Designing a minibinder against the AMT1 carrier domain

The target is the carrier domain of the AM-toxin synthetase AMT1 from the fungus Alternaria alternata.

Target sequence: APDSVIARQLQGIWAQVLHVDPLAIGMDDSFFALGGDSIAAIRLVREARQTFSIGLTVADIFSFPSLGALAAIAKVIP

The starting binder has 84 residues: DEEEKELLIELIEFIKEQVKAKRKTKKLQILVKSLIPQLKSVMGEEDEEDIKKLTKAAKKFFKGDDGDEEAVKVLDKIIKKLKQ

Co-folded model of the target and the binder:
């Protein structure tokens, strides 16, 4: 289960872009193992920015592909 | 739109750097495979040959038959077209 506001927000976005149940997405699940690709990654970055003002890059998703790891490095855009 | 092009350019720049470093990870392979149809959607029919060249160069690269320099050149050309 997500242990932060950002982790919960990203869980919801992952569910949307990957077309999976958000409750099926754990902190240790990899974006790519759940079916993520470059299309989904771009949608994730765009949605996080537009909806929650969370700043991420595609490189961040590649480097920190688990929900928990990505949430830990994500930052709110001022 | 403008934001989508910007994010796509960022992805391509990232892929280019991984290719230059000769990184052949499964995650990179996934990104490159999914990039192809995304480029077809964004670019017109006049750019189909560049997309075919990228597909061919990527196959060589992941098979270990070189292809890295060829892939970088095609990726650079695509970036320039997207910035126009």
């Amino acid at each position: 289960a997500p242990d932060s506001v950002i982790a919960r927000q990203l869980q919801g976005i992952w569910a949307q872009v990957l077309h999976v149940d958000p409750l099926a997405i754990g902190m240790d699940d990899s974006f790519f193992a759940l079916g993520g690709d470059s299309i989904a990654a771009i949608r994730l970055v765009r949605e996080a920015r537009q909806t929650f003002s969370i700043g991420l890059t595609v490189a961040d998703i590649f480097s920190f592909p688990s929900l928990g790891a990505l949430a830990a490095i994500a930052k709110v855009i001022p | 739109d403008e934001e989508e092009k910007e994010l796509l350019i960022e992805l391509i720049e990232f892929i280019k750097e991984q290719v230059k470093a000769k990184r052949k990870t499964k995650k990179l392979q996934i990104l490159v495979k999914s990039l192809i149809p995304q480029l077809k959607s964004v670019m017109g029919e006049e750019d189909e040959e560049d997309i075919k060249k990228l597909t061919k160069a990527a196959k060589k690269f992941f098979k270990g038959d070189d292809g890295d320099e060829e892939a970088v050149k095609v990726l650079d050309k695509i970036i320039k077209k997207l910035k126009q």

The site is mostly helical. The target presents nonpolar side chains at Phe32, Ile39, Ile42, Val45, Val58, Ala59 and Phe62, along with the polar Asp37 and Ser38 and the positively charged Arg46 and Arg49. The binder meets this surface mainly through its first two helices.

All structures and binding effects described here are computed, and none has been measured. Each variant is made from, and compared with, the best design so far, called the parent.

1. L7I/K27E is predicted to improve binding greatly and becomes the parent. In helix 1, Ile7 lies against target Ile42, Val45 and Arg46, as leucine does. In helix 2, Glu27 keeps lysine's contacts with target Phe32 and Phe62 but loses its hydrogen bond to the Phe62 backbone. Among other shifts, binder Glu10 gains a salt bridge to target Arg49, and binder Leu11 reaches target Ile42. Helix 1 may be better seated, though neither mutation can be credited alone.

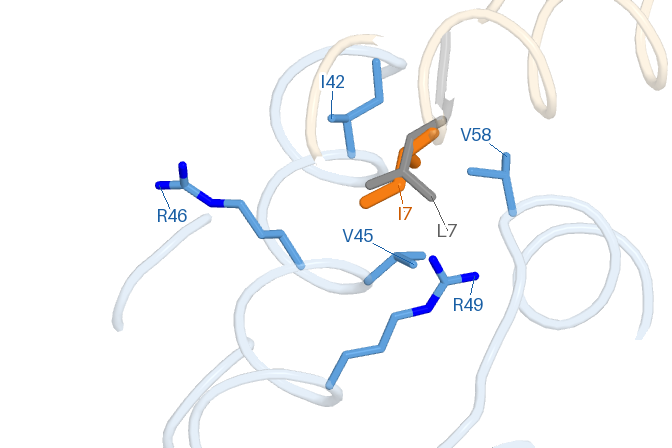
L7I with target Ile42, Val45, Arg46 and Arg49; the old side chain is gray, the new one orange and the target's residues blue. The close-ups each come from a single predicted structure, whose polar contacts are dashed; the discussion ignores those that don't recur across predictions.

2. Q38L/T55S improves predicted binding, and both mutations are carried forward. At binder position 38, in helix 2, glutamine's hydrogen bond to target Ser38 gives way to leucine resting against target Ile39. Position 55, in helix 3, has no lasting target contact before or after. Pairing two nonpolar side chains is the likelier explanation, although it is not tested separately.

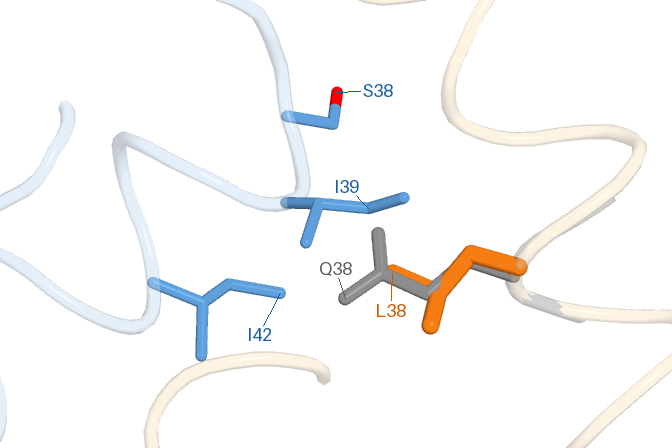
Q38L with target Ser38, Ile39 and Ile42.

3. L28Y/L38A is predicted to impair binding severely, so the parent stays. Binder residue 28 only grazes target Phe62, whether leucine or tyrosine. Ala38 scarcely reaches target Ile39, which leucine covers, and a new contact there from binder Pro37 apparently does not compensate. Lost nonpolar packing is a plausible cause, but the bulkier tyrosine may contribute.

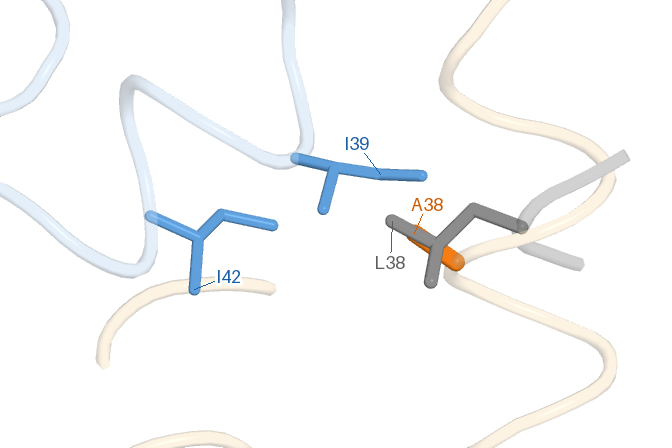
L38A with target Ile39 and Ile42.

4. L11M/E27K leaves predicted binding about the same and is not kept. In helix 1, Met11 touches target Ser38, Ile42 and Val58 just as leucine does, consistent with their similar size and nonpolar character. Lys27 recovers its hydrogen bond to the backbone of target Phe62. Unless the two effects cancel, methionine is tolerated at 11 and the charge at 27 matters little.

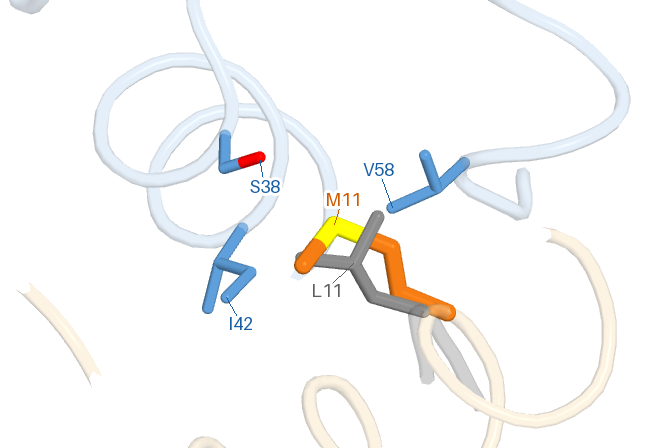
L11M with target Ser38, Ile42 and Val58.

5. L11M/L35E is predicted to impair binding and is set aside. Met11 again keeps leucine's contacts. In helix 2, Leu35 only brushes target Ser38, whereas Glu35 hydrogen-bonds to it through the backbone; binder Ser34 gains a backbone bond to that serine and binder Leu31 loses one. Since L11M appears harmless in variant 4, suspicion falls on the glutamate, whose charge may sit poorly where a leucine packs.

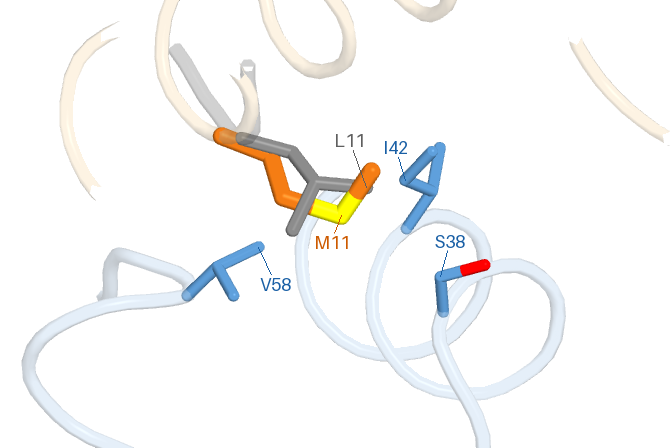
L11M beside target Ser38, Ile42 and Val58.

6. With I7Y/E10W, binding is predicted to be strongly impaired, and the parent stands. Tyr7 hydrogen-bonds to target Arg49 but lacks isoleucine's contact with target Ile42, which binder Leu8 also loses. Trp10 gives up glutamate's salt bridge to Arg49 and finds no stable partner. The large rings seem to cost helix 1 both close packing and charge pairing, in unknown proportions.

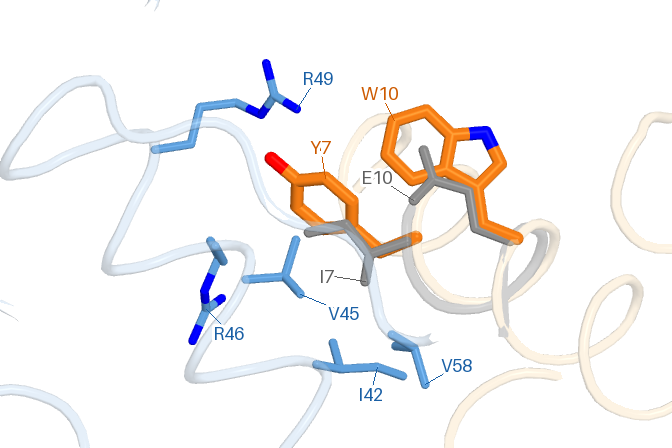
I7Y/E10W with target Ile42, Val45, Arg46 and Arg49.

7. E3M/T25S/D66G/D76Q is predicted to improve binding and becomes the parent. Near the start of helix 1, Glu3 hydrogen-bonds to target Gln50, while Met3 instead lies against target Arg46, whose hydrocarbon stem can suit a nonpolar partner. Binder loop residue 25 still only skims target Phe62, but binder Leu28 now settles against that ring. Binder positions 66 and 76 make no sustained target contact. Met3 is the most visible change, yet the gain belongs to the whole set.

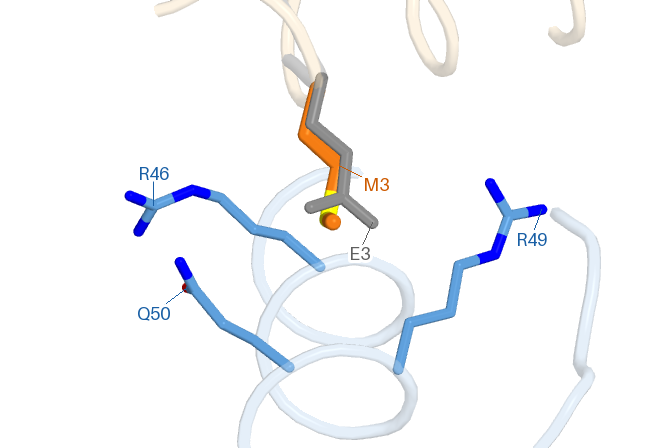
E3M with target Arg46, Arg49 and Gln50.

8. I7L/S25T/E27K/L38Q, which restores four starting residues, greatly impairs predicted binding and is dropped. The mutated residues keep their packing partners, and Lys27 and Gln38 even add hydrogen bonds to target Phe62 and Ser38, respectively. However, binder Glu10 loses its salt bridge to target Arg49, and binder Leu31 its backbone bond to Ser38. Because E27K appears tolerated in variant 4, positions 7 and 38 are the likelier causes, perhaps through how they seat the helices.

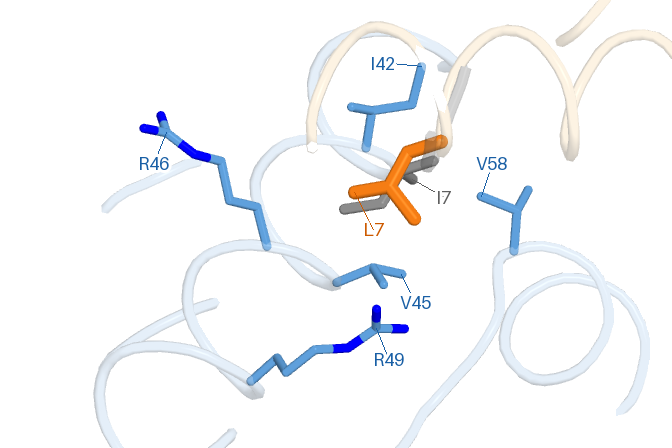
I7L with target Ile42, Val45, Arg46 and Arg49.

9. I7E/L11Y is predicted to impair binding severely and is not carried forward. In the parent, Ile7 and Leu11 together cover target Ile42, Val45 and Val58. The variant cannot be placed reliably on the target, so its contacts are unknown. A charge and a large, polar-tipped ring probably fit this aliphatic patch poorly.

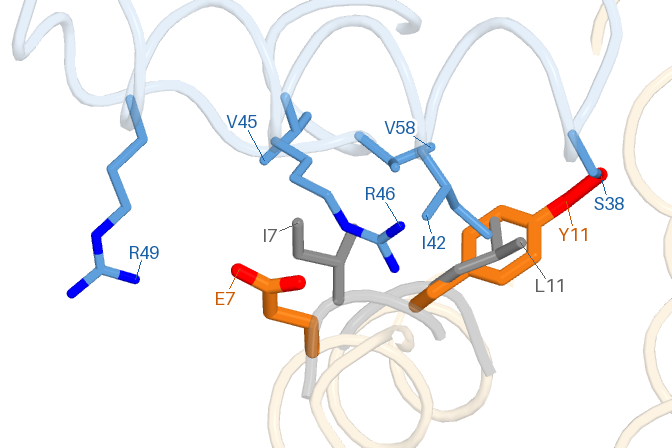
I7E/L11Y with target Ser38, Ile42, Val45, Arg46, Arg49 and Val58.

10. E4D/K5L makes no appreciable difference to predicted binding, so the parent is retained. In helix 1, the shorter Asp4 loses glutamate's packing against target Ile42 and Arg46 but preserves the salt bridge to Arg46. Binder Asp1 loses its own bridge to that arginine, and binder position 5 has no steady partner in either form. Charge may matter more than length at position 4.

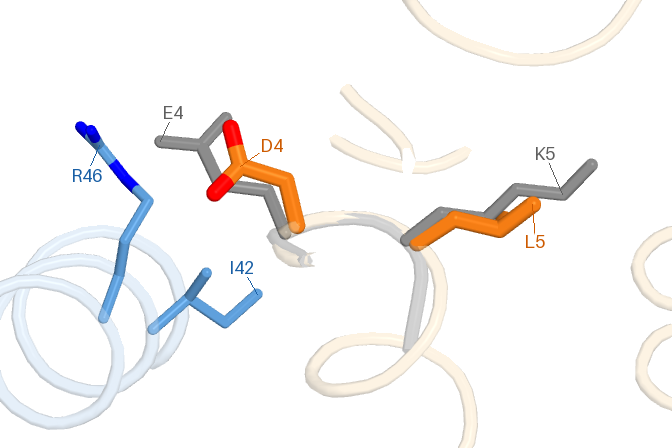
E4D/K5L with target Ile42 and Arg46.

11. E4L/I30L impairs predicted binding and is discarded. Leu4 still leans on target Arg46 but cannot form a salt bridge, and it loses the contact with target Ile42. In helix 2, Leu30 meets target Phe32 and Asp37 as isoleucine does. The missing charge is the clearer explanation, though the altered shape at 30 could also count.

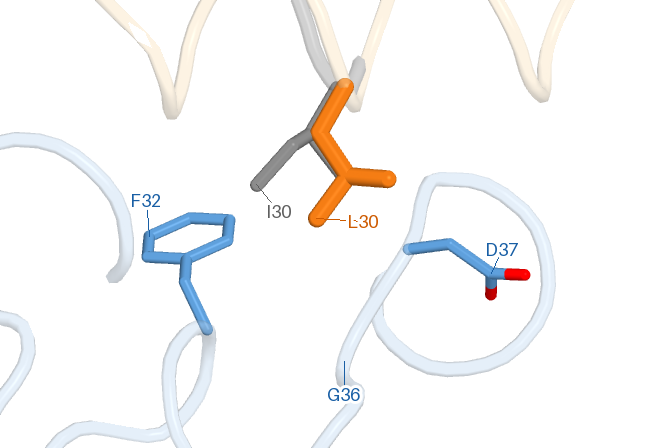
I30L with target Phe32, Gly36 and Asp37.

12. E4R/F14Y is predicted to impair binding, leaving the parent in place. Arg4 loses glutamate's salt bridge and makes only glancing contact with target Ile42 and Arg46, as might be expected when like charges meet. Further along helix 1, Tyr14 keeps phenylalanine's contacts with target Ala59 and Phe62. This again suggests a preference for an acid at 4, without excluding a cost from the added hydroxyl.

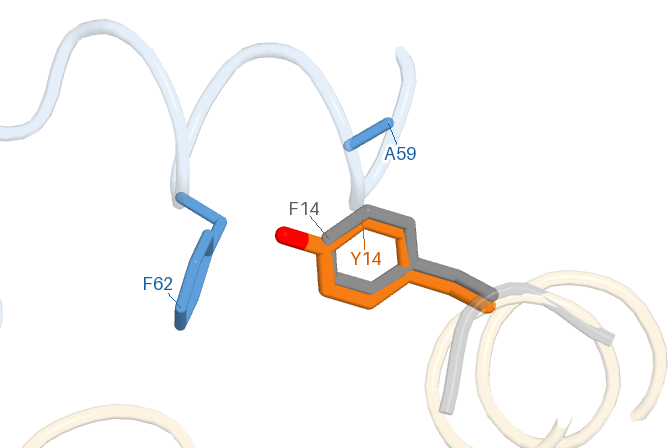
F14Y with target Ala59 and Phe62.

13. For L11K/F14L, the prediction is sharply impaired binding, and neither mutation is kept. The parent's Leu11 sits against target Ser38, Ile42 and Val58, and its Phe14 against target Ala59 and Phe62; the variant has no dependable bound arrangement to compare. Burying lysine's charge among nonpolar groups is a likely penalty, although the smaller side chain at 14 is not tested alone.

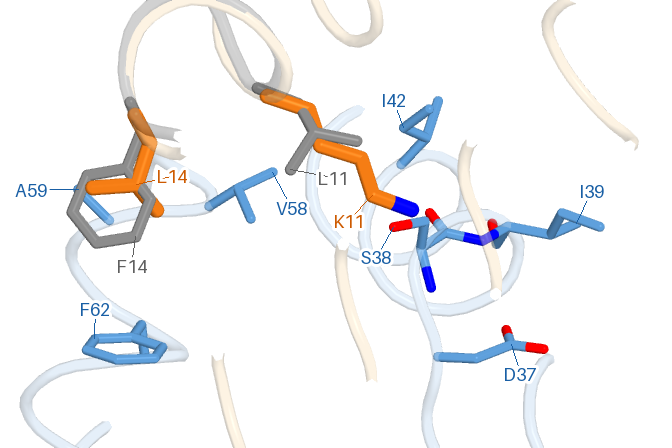
L11K/F14L, with the variant laid onto the parent's pose, near target Ser38, Ile42, Val58, Ala59 and Phe62.

14. E4S/Q18R/L28F/L31P is predicted to impair binding greatly, and the parent remains. Ser4 offers target Arg46 a hydrogen bond in place of a salt bridge. Arg18 loses glutamine's faint touch on target Phe62, and Phe28 loses leucine's firmer one. Pro31 still meets target Phe32 and Phe62 but no longer packs against target Ser38. Proline may distort helix 2, which would fit the contacts lost by binder Glu27 and Ile30, but any of the mutations could contribute.

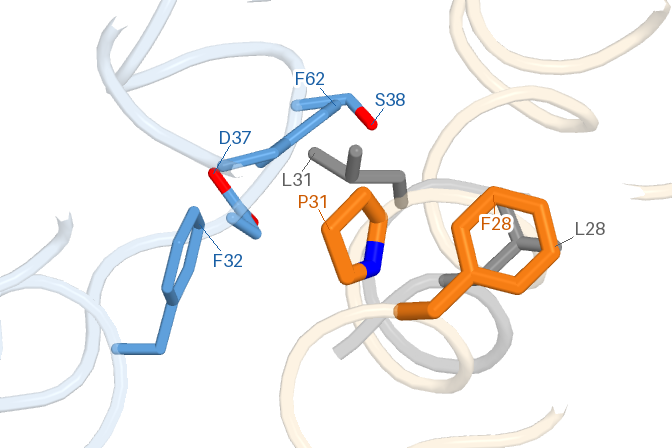
L28F/L31P with target Phe32, Asp37, Ser38 and Phe62.

15. D1S/E4D/K52E/K81R leaves predicted binding essentially unchanged and is not adopted. Ser1 loses the terminal aspartate's salt bridge to target Arg46, while Asp4 maintains the one made by glutamate. Binder positions 52 and 81, in helices 3 and 4, have no lasting target contact either way. As in variant 10, the bridge from position 1 seems dispensable while position 4 stays acidic.

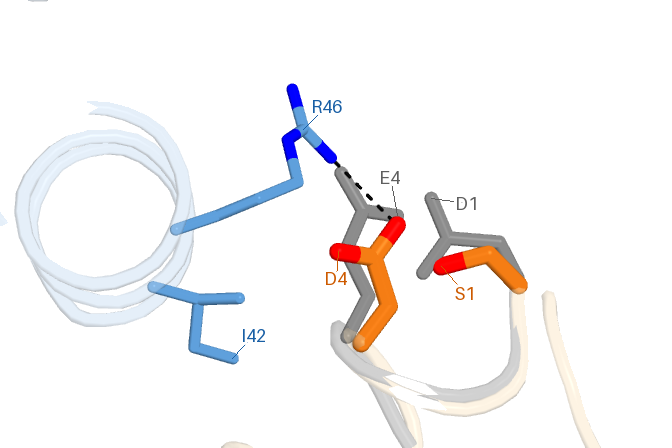
D1S/E4D with target Ile42 and Arg46.

16. F14N/L31I is predicted to bind about as well as the parent, which is kept. Asn14 still contacts target Ala59 and Phe62 despite being smaller and polar. Ile31 retains leucine's packing partners and adds target Asp37; its backbone bond to target Ser38 disappears, while binder Ser34 and Leu35 gain such bonds. An aromatic ring at 14 thus appears unnecessary, at least alongside Ile31.

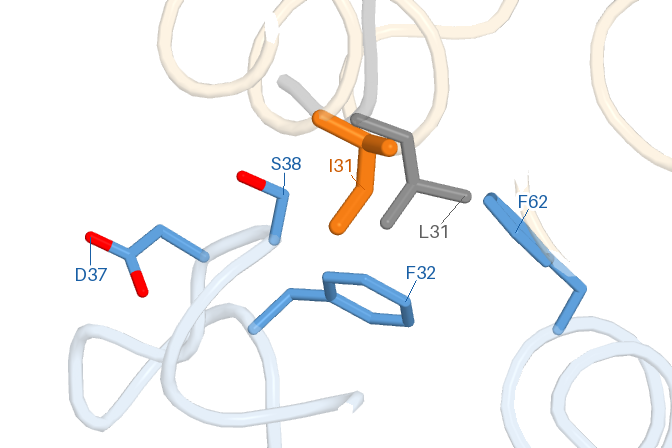
L31I with target Phe32, Asp37, Ser38 and Phe62.

The best design overall is variant 7, which carries E3M/L7I/T25S/K27E/Q38L/T55S/D66G/D76Q. It is predicted to bind far better than the starting binder, and its interface is modelled with confidence.

Final sequence: DEMEKEILIELIEFIKEQVKAKRKSKELQILVKSLIPLLKSVMGEEDEEDIKKLSKAAKKFFKGDGGDEEAVKVLQKIIKKLKQ

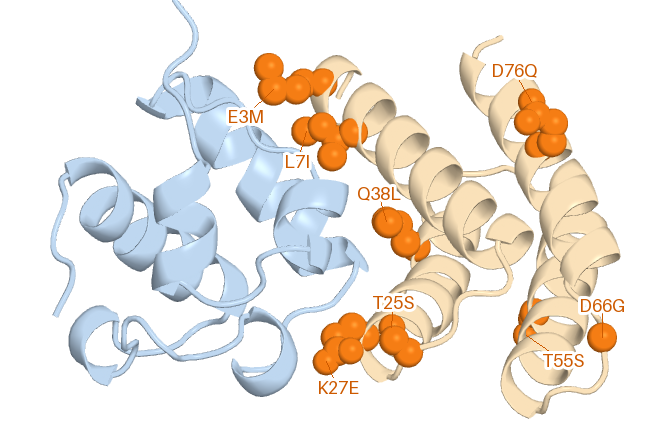
The whole final complex, with the target pale blue, the binder pale orange and the side chains that differ from the start as orange spheres.

The predictions favor two helices that cover the target's nonpolar surface, with acidic residues facing its arginines. On helix 1, they favor isoleucine at 7 and leucine, or apparently methionine, at 11, over target Ile42, Val45 and Val58. Glutamate or aspartate at binder position 4 pairs with target Arg46, and glutamate at 10 with target Arg49, while methionine at 3 adds packing against Arg46.

On helix 2, the favored arrangement sets binder Leu38 against target Ile39, with aliphatic side chains at binder positions 28, 30 and 31 around target Phe32 and Phe62, and binder Ser34 hydrogen-bonded to target Ser38. Binder positions 1, 14 and 27 appear more permissive.

The predictions argue against charges or large rings at binder positions 7 and 11, removing the acids at 4 and 10, proline at 31, glutamate at 35, and a small or polar residue at 38. Because every variant combines mutations, these preferences for individual positions remain inferences.